# Fitting a minibinder to a four-helix bundle

The binder covered a largely helical surface of its target, a four-helix bundle protein from Bacteroidota. On this surface, leucine and isoleucine side chains lay among charged glutamates and lysines.

Target sequence: MATFSKFEEIECWQIARKLCNNIFFITEKGPFLKDFRFKDQIRSSSGSVMDNIAEGFGRSGNKEFVNFLSIAYGSACECHSQLYRAQDWKFISDNEFETTRLICEELISKISGLITYLRKSEIKGTKFH

Starting sequence of the 93-residue minibinder: GDDSPAGRRRVRRAVREVTRLVRRTRRENFRSGSPELSAVRVKILQEFFDLLLALDQLSAAEALRRLRRIRRALRRLLRALEAEAARRRAEAQ

Co-folded model of the target and the binder:
Amino acid sequence: MATFSKFEEIECWQIARKLCNNIFFITEKGPFLKDFRFKDQIRSSSGSVMDNIAEGFGRSGNKEFVNFLSIAYGSACECHSQLYRAQDWKFISDNEFETTRLICEELISKISGLITYLRKSEIKGTKFH
Amino acid sequence: GDDSPAGRRRVRRAVREVTRLVRRTRRENFRSGSPELSAVRVKILQEFFDLLLALDQLSAAEALRRLRRIRRALRRLLRALEAEAARRRAEAQ
């Protein structure tokens, strides 16, 4: 994670993109076709992860990047929670649940790791004097 | 066409096995600190996620072939991650 010239190089963004594609696929069929509100909610949560990572990268400084990554982290957790509802309500199969949950787990781990990395850099270069 | 219940059970077991390796390599990747090995891992994960999305459209035999290939790649990666962690420990002493 030394340097990035564009947000497409960021690993957690790449994983978030896979989450969004998976969410699109599982929400284009079945009970989601008749529950537009839930479909929109879960698509919004997963999309917010991608978009906040990209927006944070476009900001100056590691502090602002961490702020947007924290929002992305929350959105990934929200999506993960929504998958439990989707499974419980039989909107998705057990396989679809497990697949998408694994992507969320990986995404949450990658975002957390990047936040930790950036905070260490800030501590060395900022105000814990 | 060739999707017997037994074949699909084998596919599910293979998915669980690969998933355990994904989680194990996640832990070791964090300890490794190697950007190169991390990038290799992300490529393997993207292949795995693509496979999982397409799983119902593949025969059990084809799904198993691809899962076994991914498993082997993750096992090789795990060994590389462990070797990197050992190298870093030795250098710190």
């Amino acid at each position: 994670m030394a340097t990035f010239s564009k947000f497409e190089e960021i690993e957690c963004w790449q994983i978030a993109r896979k989450l969004c594609n998976n969410i699109f696929f599982i929400t284009e069929k079945g009970p989601f076709l008749k529950d537009f509100r839930f479909k929109d909610q879960i698509r919004s949560s997963s999309g917010s992860v991608m978009d906040n990572i990209a927006e944070g990268f476009g900001r100056s400084g590691n502090k602002e990047f961490v702020n947007f990554l924290s929002i992305a982290y929350g959105s990934a957790c929200e999506c993960h929670s929504q998958l439990y509802r989707a499974q419980d309500w039989k909107f998705i199969s057990d396989n679809e649940f497990e697949t998408t949950r694994l992507i969320c787990e990986e995404l949450i781990s990658k975002i957390s790791g990047l936040i930790t990395y950036l905070r260490k850099s800030e501590i060395k270069g900022t105000k814990f004097h | 066409g060739d999707d017997s219940p037994a074949g699909r059970r084998r596919v599910r077991r293979a998915v669980r096995e690969v998933t355990r390796l994904v989680r194990r390599t996640r832990r070791e990747n964090f300890r490794s600190g190697s950007p190169e090995l991390s990038a290799v891992r992300v490529k393997i994960l993207q292949e795995f996620f693509d496979l999982l999305l397409a799983l119902d459209q593949l025969s059990a035999a084809e799904a198993l072939r691809r899962l076994r290939r991914i498993r082997r790649a993750l096992r090789r990666l795990l060994r590389a991650l462990e070797a990197e962690a050992a190298r870093r420990r030795a250098e710190a002493q």

The binder's first helix met the target around L102 and E105, while its second also reached target E11, K18 and F25. All binding effects were estimated from computed structures, and neither was checked by experiment. Each mutant carried edits to the binder and was compared with the parent, the best design up to that point.

## 1. R26E and L45E

R26E with L45E ranked far lower. In the parent, binder R26 formed salt bridges with target E105 and E106, and binder L45 lay against E106. The mutant could not be placed reliably, but its new carboxylates were probably repelled by this acidic patch.

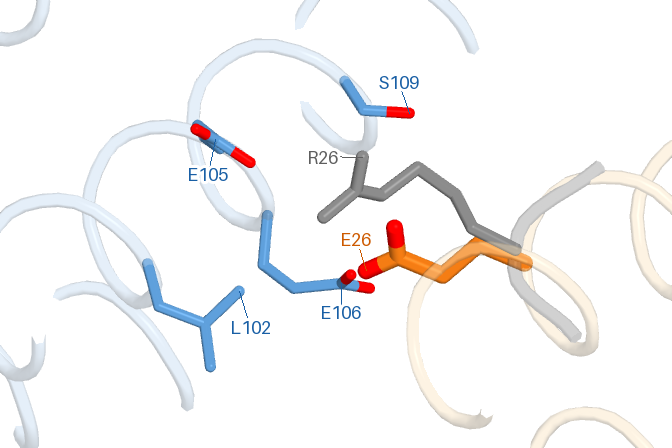
R26E overlaid on the parent's pose near target E105 and E106, with the old side chain gray, the new one orange and target residues blue. The close-ups each come from a single predicted structure, whose polar contacts are dashed; the discussion ignores those that don't recur across predictions.

## 2. R23A and F49L

R23A and F49L made binding much less likely, by the model. Binder R23 had paired with target E105, and binder F49 had rested on target K18, L102 and I103. No dependable binding geometry emerged, and either the lost charge or the lost ring could have been responsible.

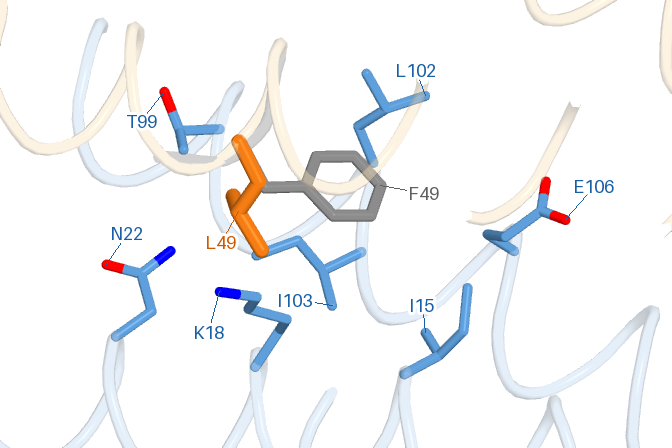
F49L superimposed on the parent's pose, near target K18, L102 and I103.

## 3. A39K and Q46D

Together, A39K and Q46D were expected to hurt badly. Binder A39 had grazed target E11, whereas the lysine found no lasting partner. Binder D46 kept the glutamine's contact with target K18 and added a salt bridge to it, so a new ion pair did not guarantee a better design.

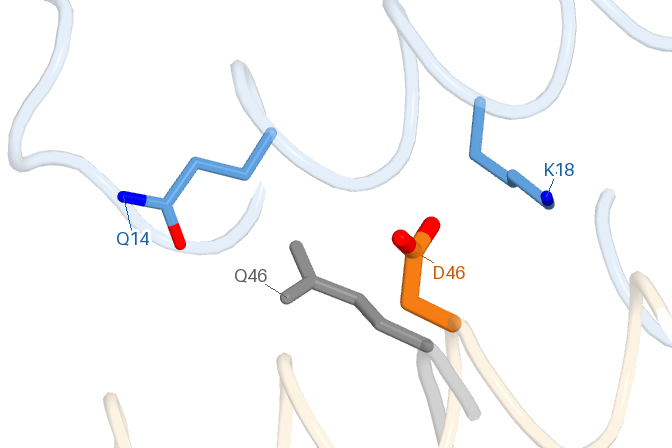
Q46D beside target Q14 and K18.

## 4. F49Y

F49Y was predicted to destabilize the complex greatly. It added a hydroxyl to the ring that had touched target K18, L102 and I103, and the mutant's placement became uncertain. Burying a polar group may have been costly in this particular parent.

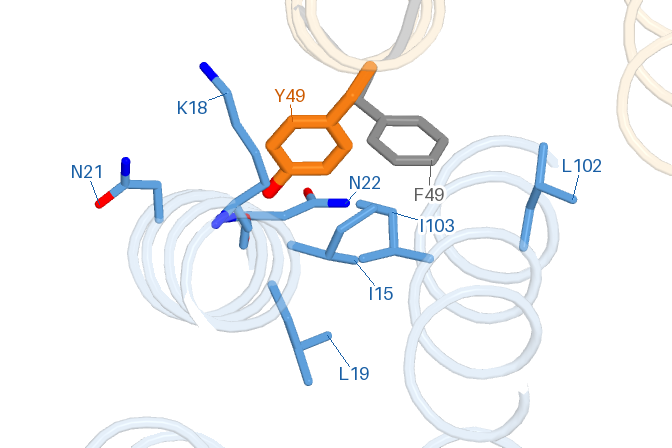
F49Y overlaid on the parent's pose, among target I15, K18, L102 and I103.

## 5. L53M

L53M ranked far below the parent. Methionine touched target N22 and F25 as leucine had, while binder R41 no longer sat near the like charge of target K110. These contacts did not explain the drop.

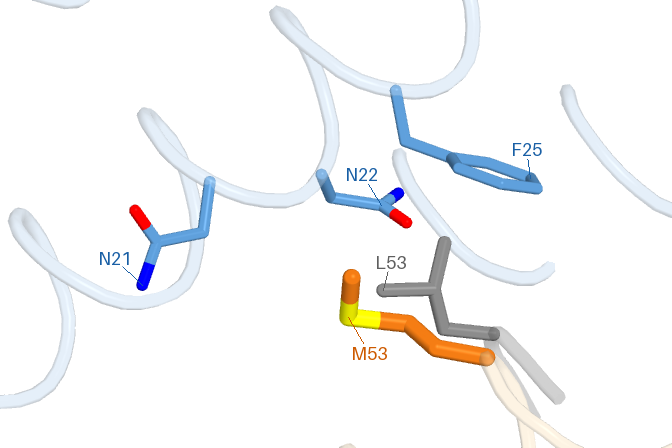
L53M next to target N21, N22 and F25.

## 6. L45N

With L45N, the model found binding far less likely. Leucine had leaned on target E106, and the mutant had no trustworthy pose. Since the earlier mutant containing L45E also fell, this position may need a nonpolar side chain despite its charged neighbor.

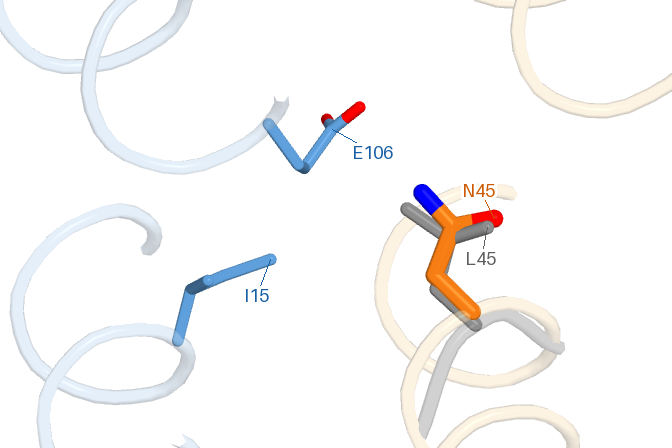
L45N superimposed on the parent's pose, with target I15 and E106.

## 7. V42L and Q46M

V42L with Q46M ranked higher, and this mutant became the parent. Binder V42 had touched only target E11, but leucine also reached Q14 and I15. Binder M46 kept the glutamine's contact with target K18 and likewise added Q14 and I15. Broader nonpolar packing around I15 plausibly explained the gain, although neither edit was tested alone.

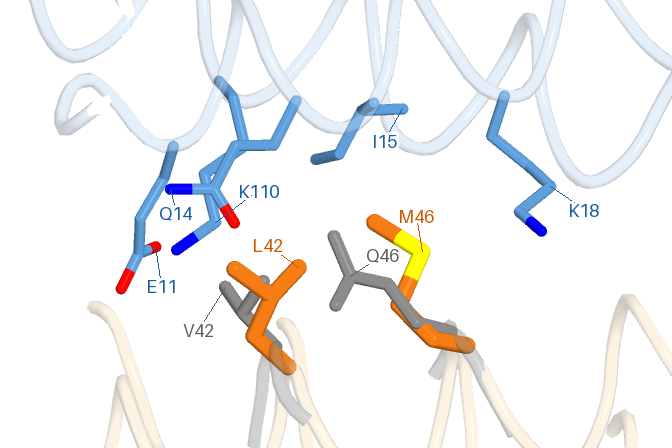
V42L and Q46M facing target E11, Q14, I15 and K18.

## 8. R41Y and F49W

The pair R41Y and F49W was expected to hurt. At binder position 41, a salt bridge to target E106 gave way to a hydrogen bond and packing. Binder W49 gained target I15 and E106 but left L102. Binder M46 also lost target I15, and binder F48 lost target L102, suggesting that the larger ring disturbed its neighbors.

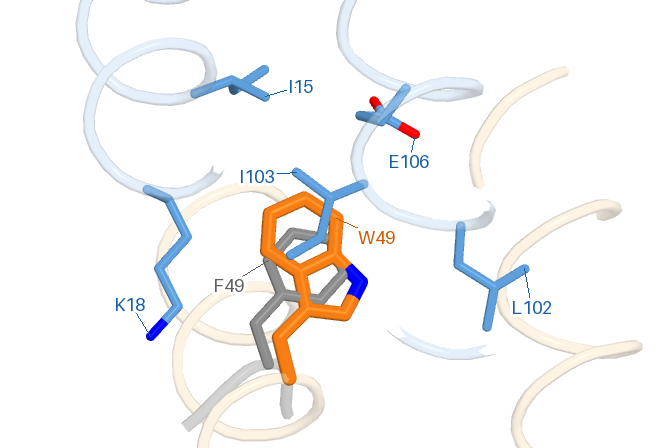
F49W among target I15, K18, L102, I103 and E106.

## 9. S38K and M46I

A large destabilization was predicted for S38K with M46I. Binder S38 had hydrogen-bonded to target E11 and K110, whereas lysine only brushed E11. Binder I46 held target K18 but lost Q14 and I15, perhaps because branched isoleucine lacks methionine's reach.

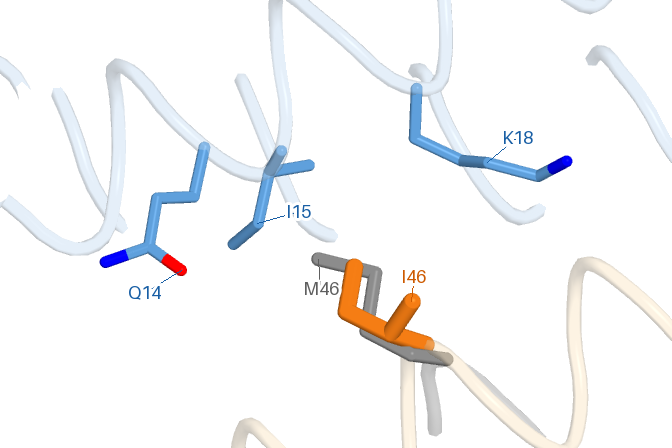
M46I alongside target Q14, I15 and K18.

## 10. R26Y and M46W

The R26Y and M46W mutant ranked much lower. Binder Y26 traded the salt bridges with target E105 and E106 for packing against S109 and K110 and a hydrogen bond to the S109 backbone. Binder W46 kept methionine's partners, but binder F49 lost target K18. Lost charge pairing and crowding were both possible causes.

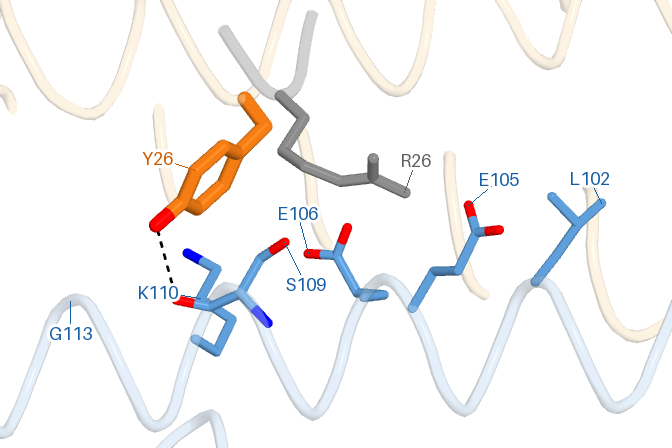
R26Y near target E105, E106, S109 and K110.

## 11. R26E and R41F

By the model, R26E with R41F was far less likely to bind. Both binder arginines had formed salt bridges with target E106, and R26 also with E105. The mutant's position was unresolved, but an acid and an uncharged ring presumably suited those glutamates poorly.

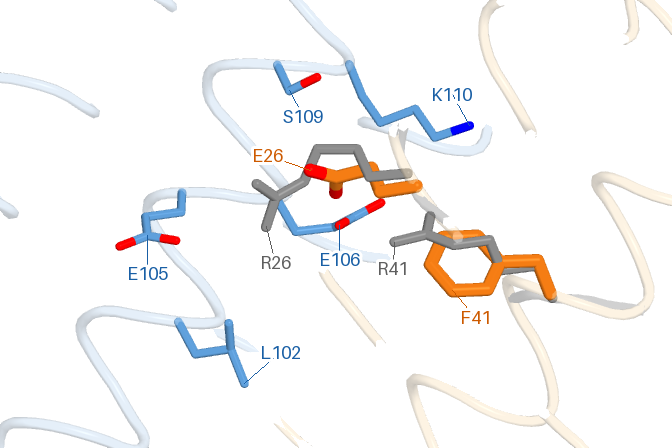
R26E and R41F overlaid on the parent's pose, near target E105, E106 and K110.

## 12. E28A

E28A left the ranking essentially unchanged and was not kept. Neither side chain made steady contact with the target, which probably accounted for the indifference. Elsewhere, binder R23 came near the like charge of target R101.

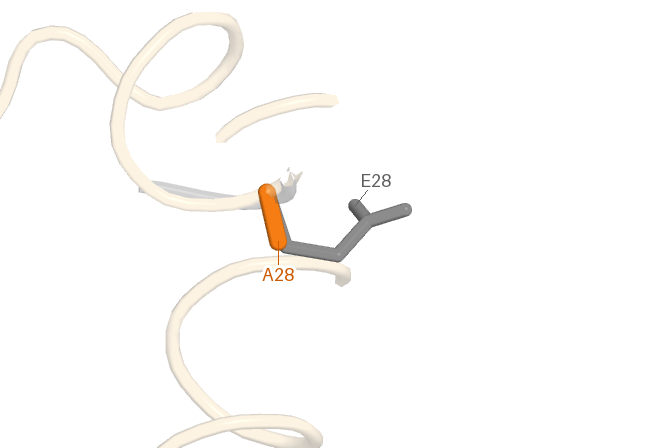
E28A, with no target residue close enough to draw.

## 13. L52S

L52S was predicted to stabilize the complex and joined V42L and Q46M in the parent. Serine touched target T99 just as leucine had. Elsewhere, binder V22 and R23 gained packing against target L102, with R23 also nearing target R101. Binder S38 lost its hydrogen bond to target E11, and binder R41 moved clear of target K110. The smaller side chain may have let the first helix settle closer.

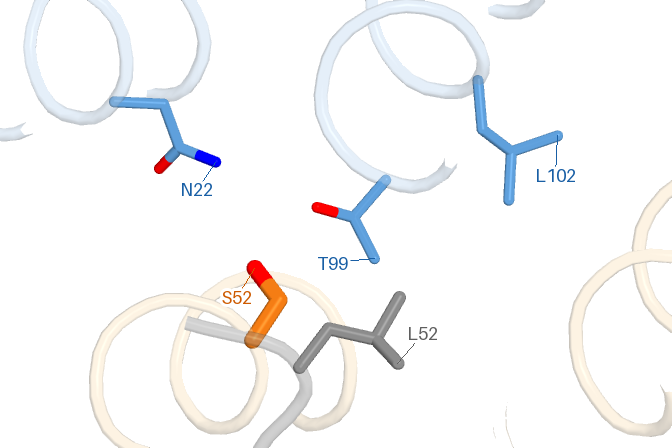
L52S with target N22, T99 and L102.

## 14. R26Y

On its own, R26Y ranked lower. Tyrosine again lay against target S109 and K110, giving up the salt bridges to E105 and E106. This isolated edit suggested that aromatic packing could not replace the positive charge.

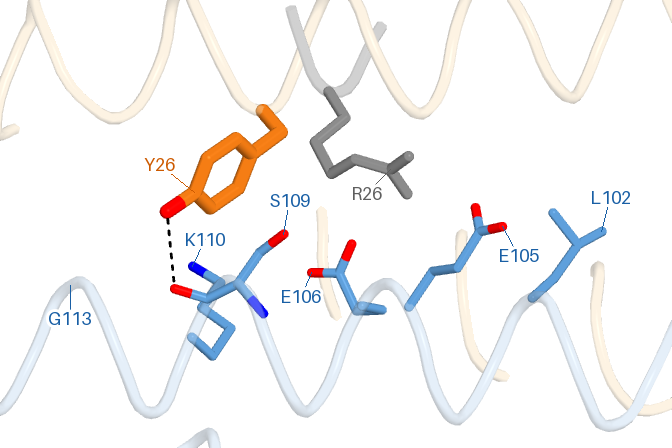
R26Y beside target E105, E106, S109 and K110.

## 15. T19I and S52R

T19I and S52R were expected to hurt severely. Binder I19 retained threonine's contact with target L102. Binder R52 still touched target T99 and added hydrogen bonds to it and to the N95 backbone, but binder F48 lost its contact with T99. Bulk at position 52 may have interfered, though T19I could also have contributed.

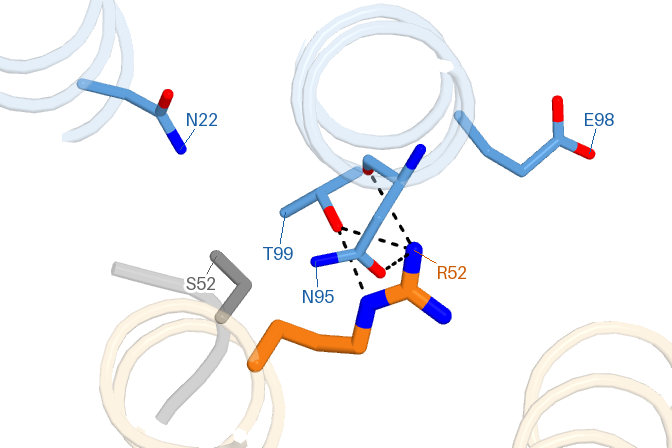
S52R near target N95, E98 and T99.

## 16. F49Y and A83R

F49Y with A83R ranked about level with the parent and was not carried forward. Binder Y49 kept target K18 and I103 but lost L102, while binder position 83 had no steady target contact before or after. F49Y had fared far worse in the starting design, so its cost apparently depended on the rest of the binder.

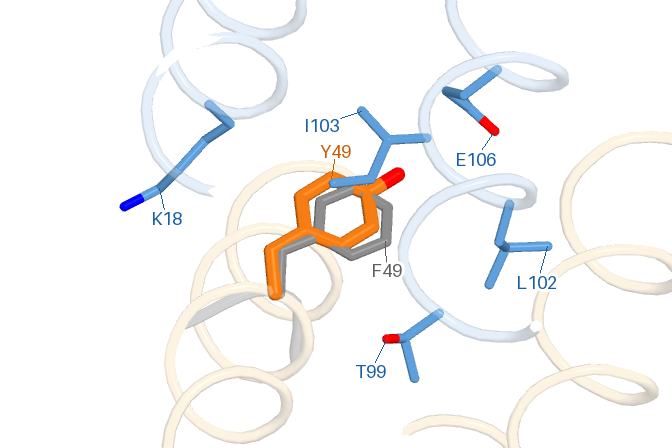
F49Y among target K18, L102 and I103.

## 17. T19F and L53Y

The model made T19F with L53Y less likely to bind. Binder F19 extended beyond target L102 to E98 and T99, while binder F48 lost T99. Binder Y53 kept target F25 but lost N22. The added rings may have displaced more useful packing than they supplied.

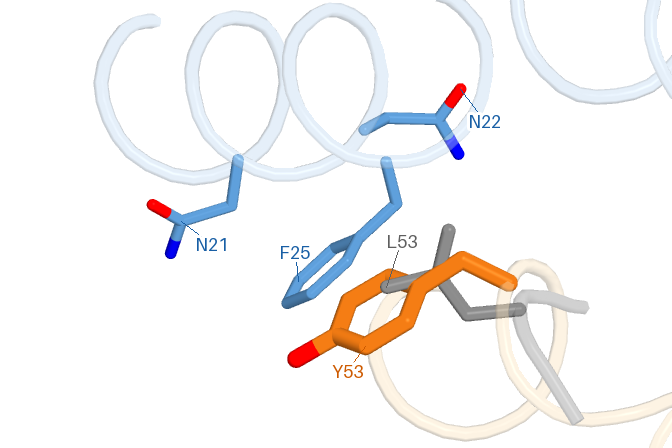
L53Y next to target N21, N22 and F25.

## The final design and what the target wants

The best design was mutant 13, which carried V42L, Q46M and L52S. It ranked far above the start, and its interface was predicted with confidence.

Final sequence: GDDSPAGRRRVRRAVREVTRLVRRTRRENFRSGSPELSAVRLKILMEFFDLSLALDQLSAAEALRRLRRIRRALRRLLRALEAEAARRRAEAQ

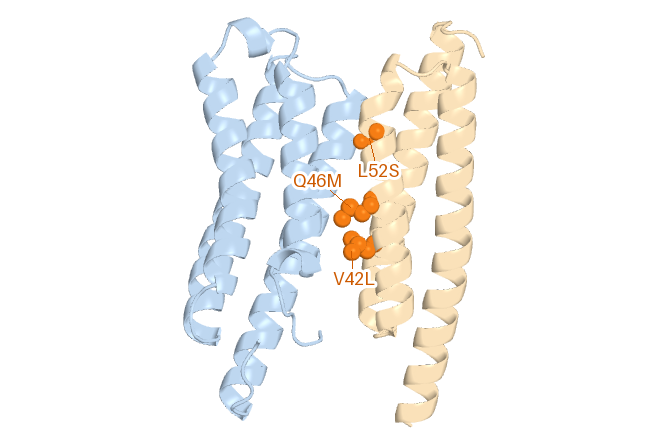
The final complex, with the target pale blue, the binder pale orange and the side chains from V42L, Q46M and L52S as orange spheres.

The predictions favored a mostly nonpolar stripe along the binder's second helix. Binder L42 and M46 together covered target I15, binder L45 met target E106, binder F48 and F49 shared target L102, and binder L53 reached target N22 and F25. Small serine was preferred to leucine at binder position 52. From the first helix, T19, V22 and R23 added packing against target L102.

Complementary charges bordered this stripe. Binder R23, R26 and R41 paired with the target's acidic E105 and E106 patch, with the clearest evidence for arginine at 26. Binder D50, which was never edited, paired with target K18.

The predictions argued against removing those arginines, making binder position 45 polar or replacing L53. Mutants with larger side chains at binder positions 19, 38 or 52, or tryptophan at 46 or 49, also ranked lower, though each carried a second edit. Overall, the models favored extending nonpolar contact while preserving the existing packing and salt bridges.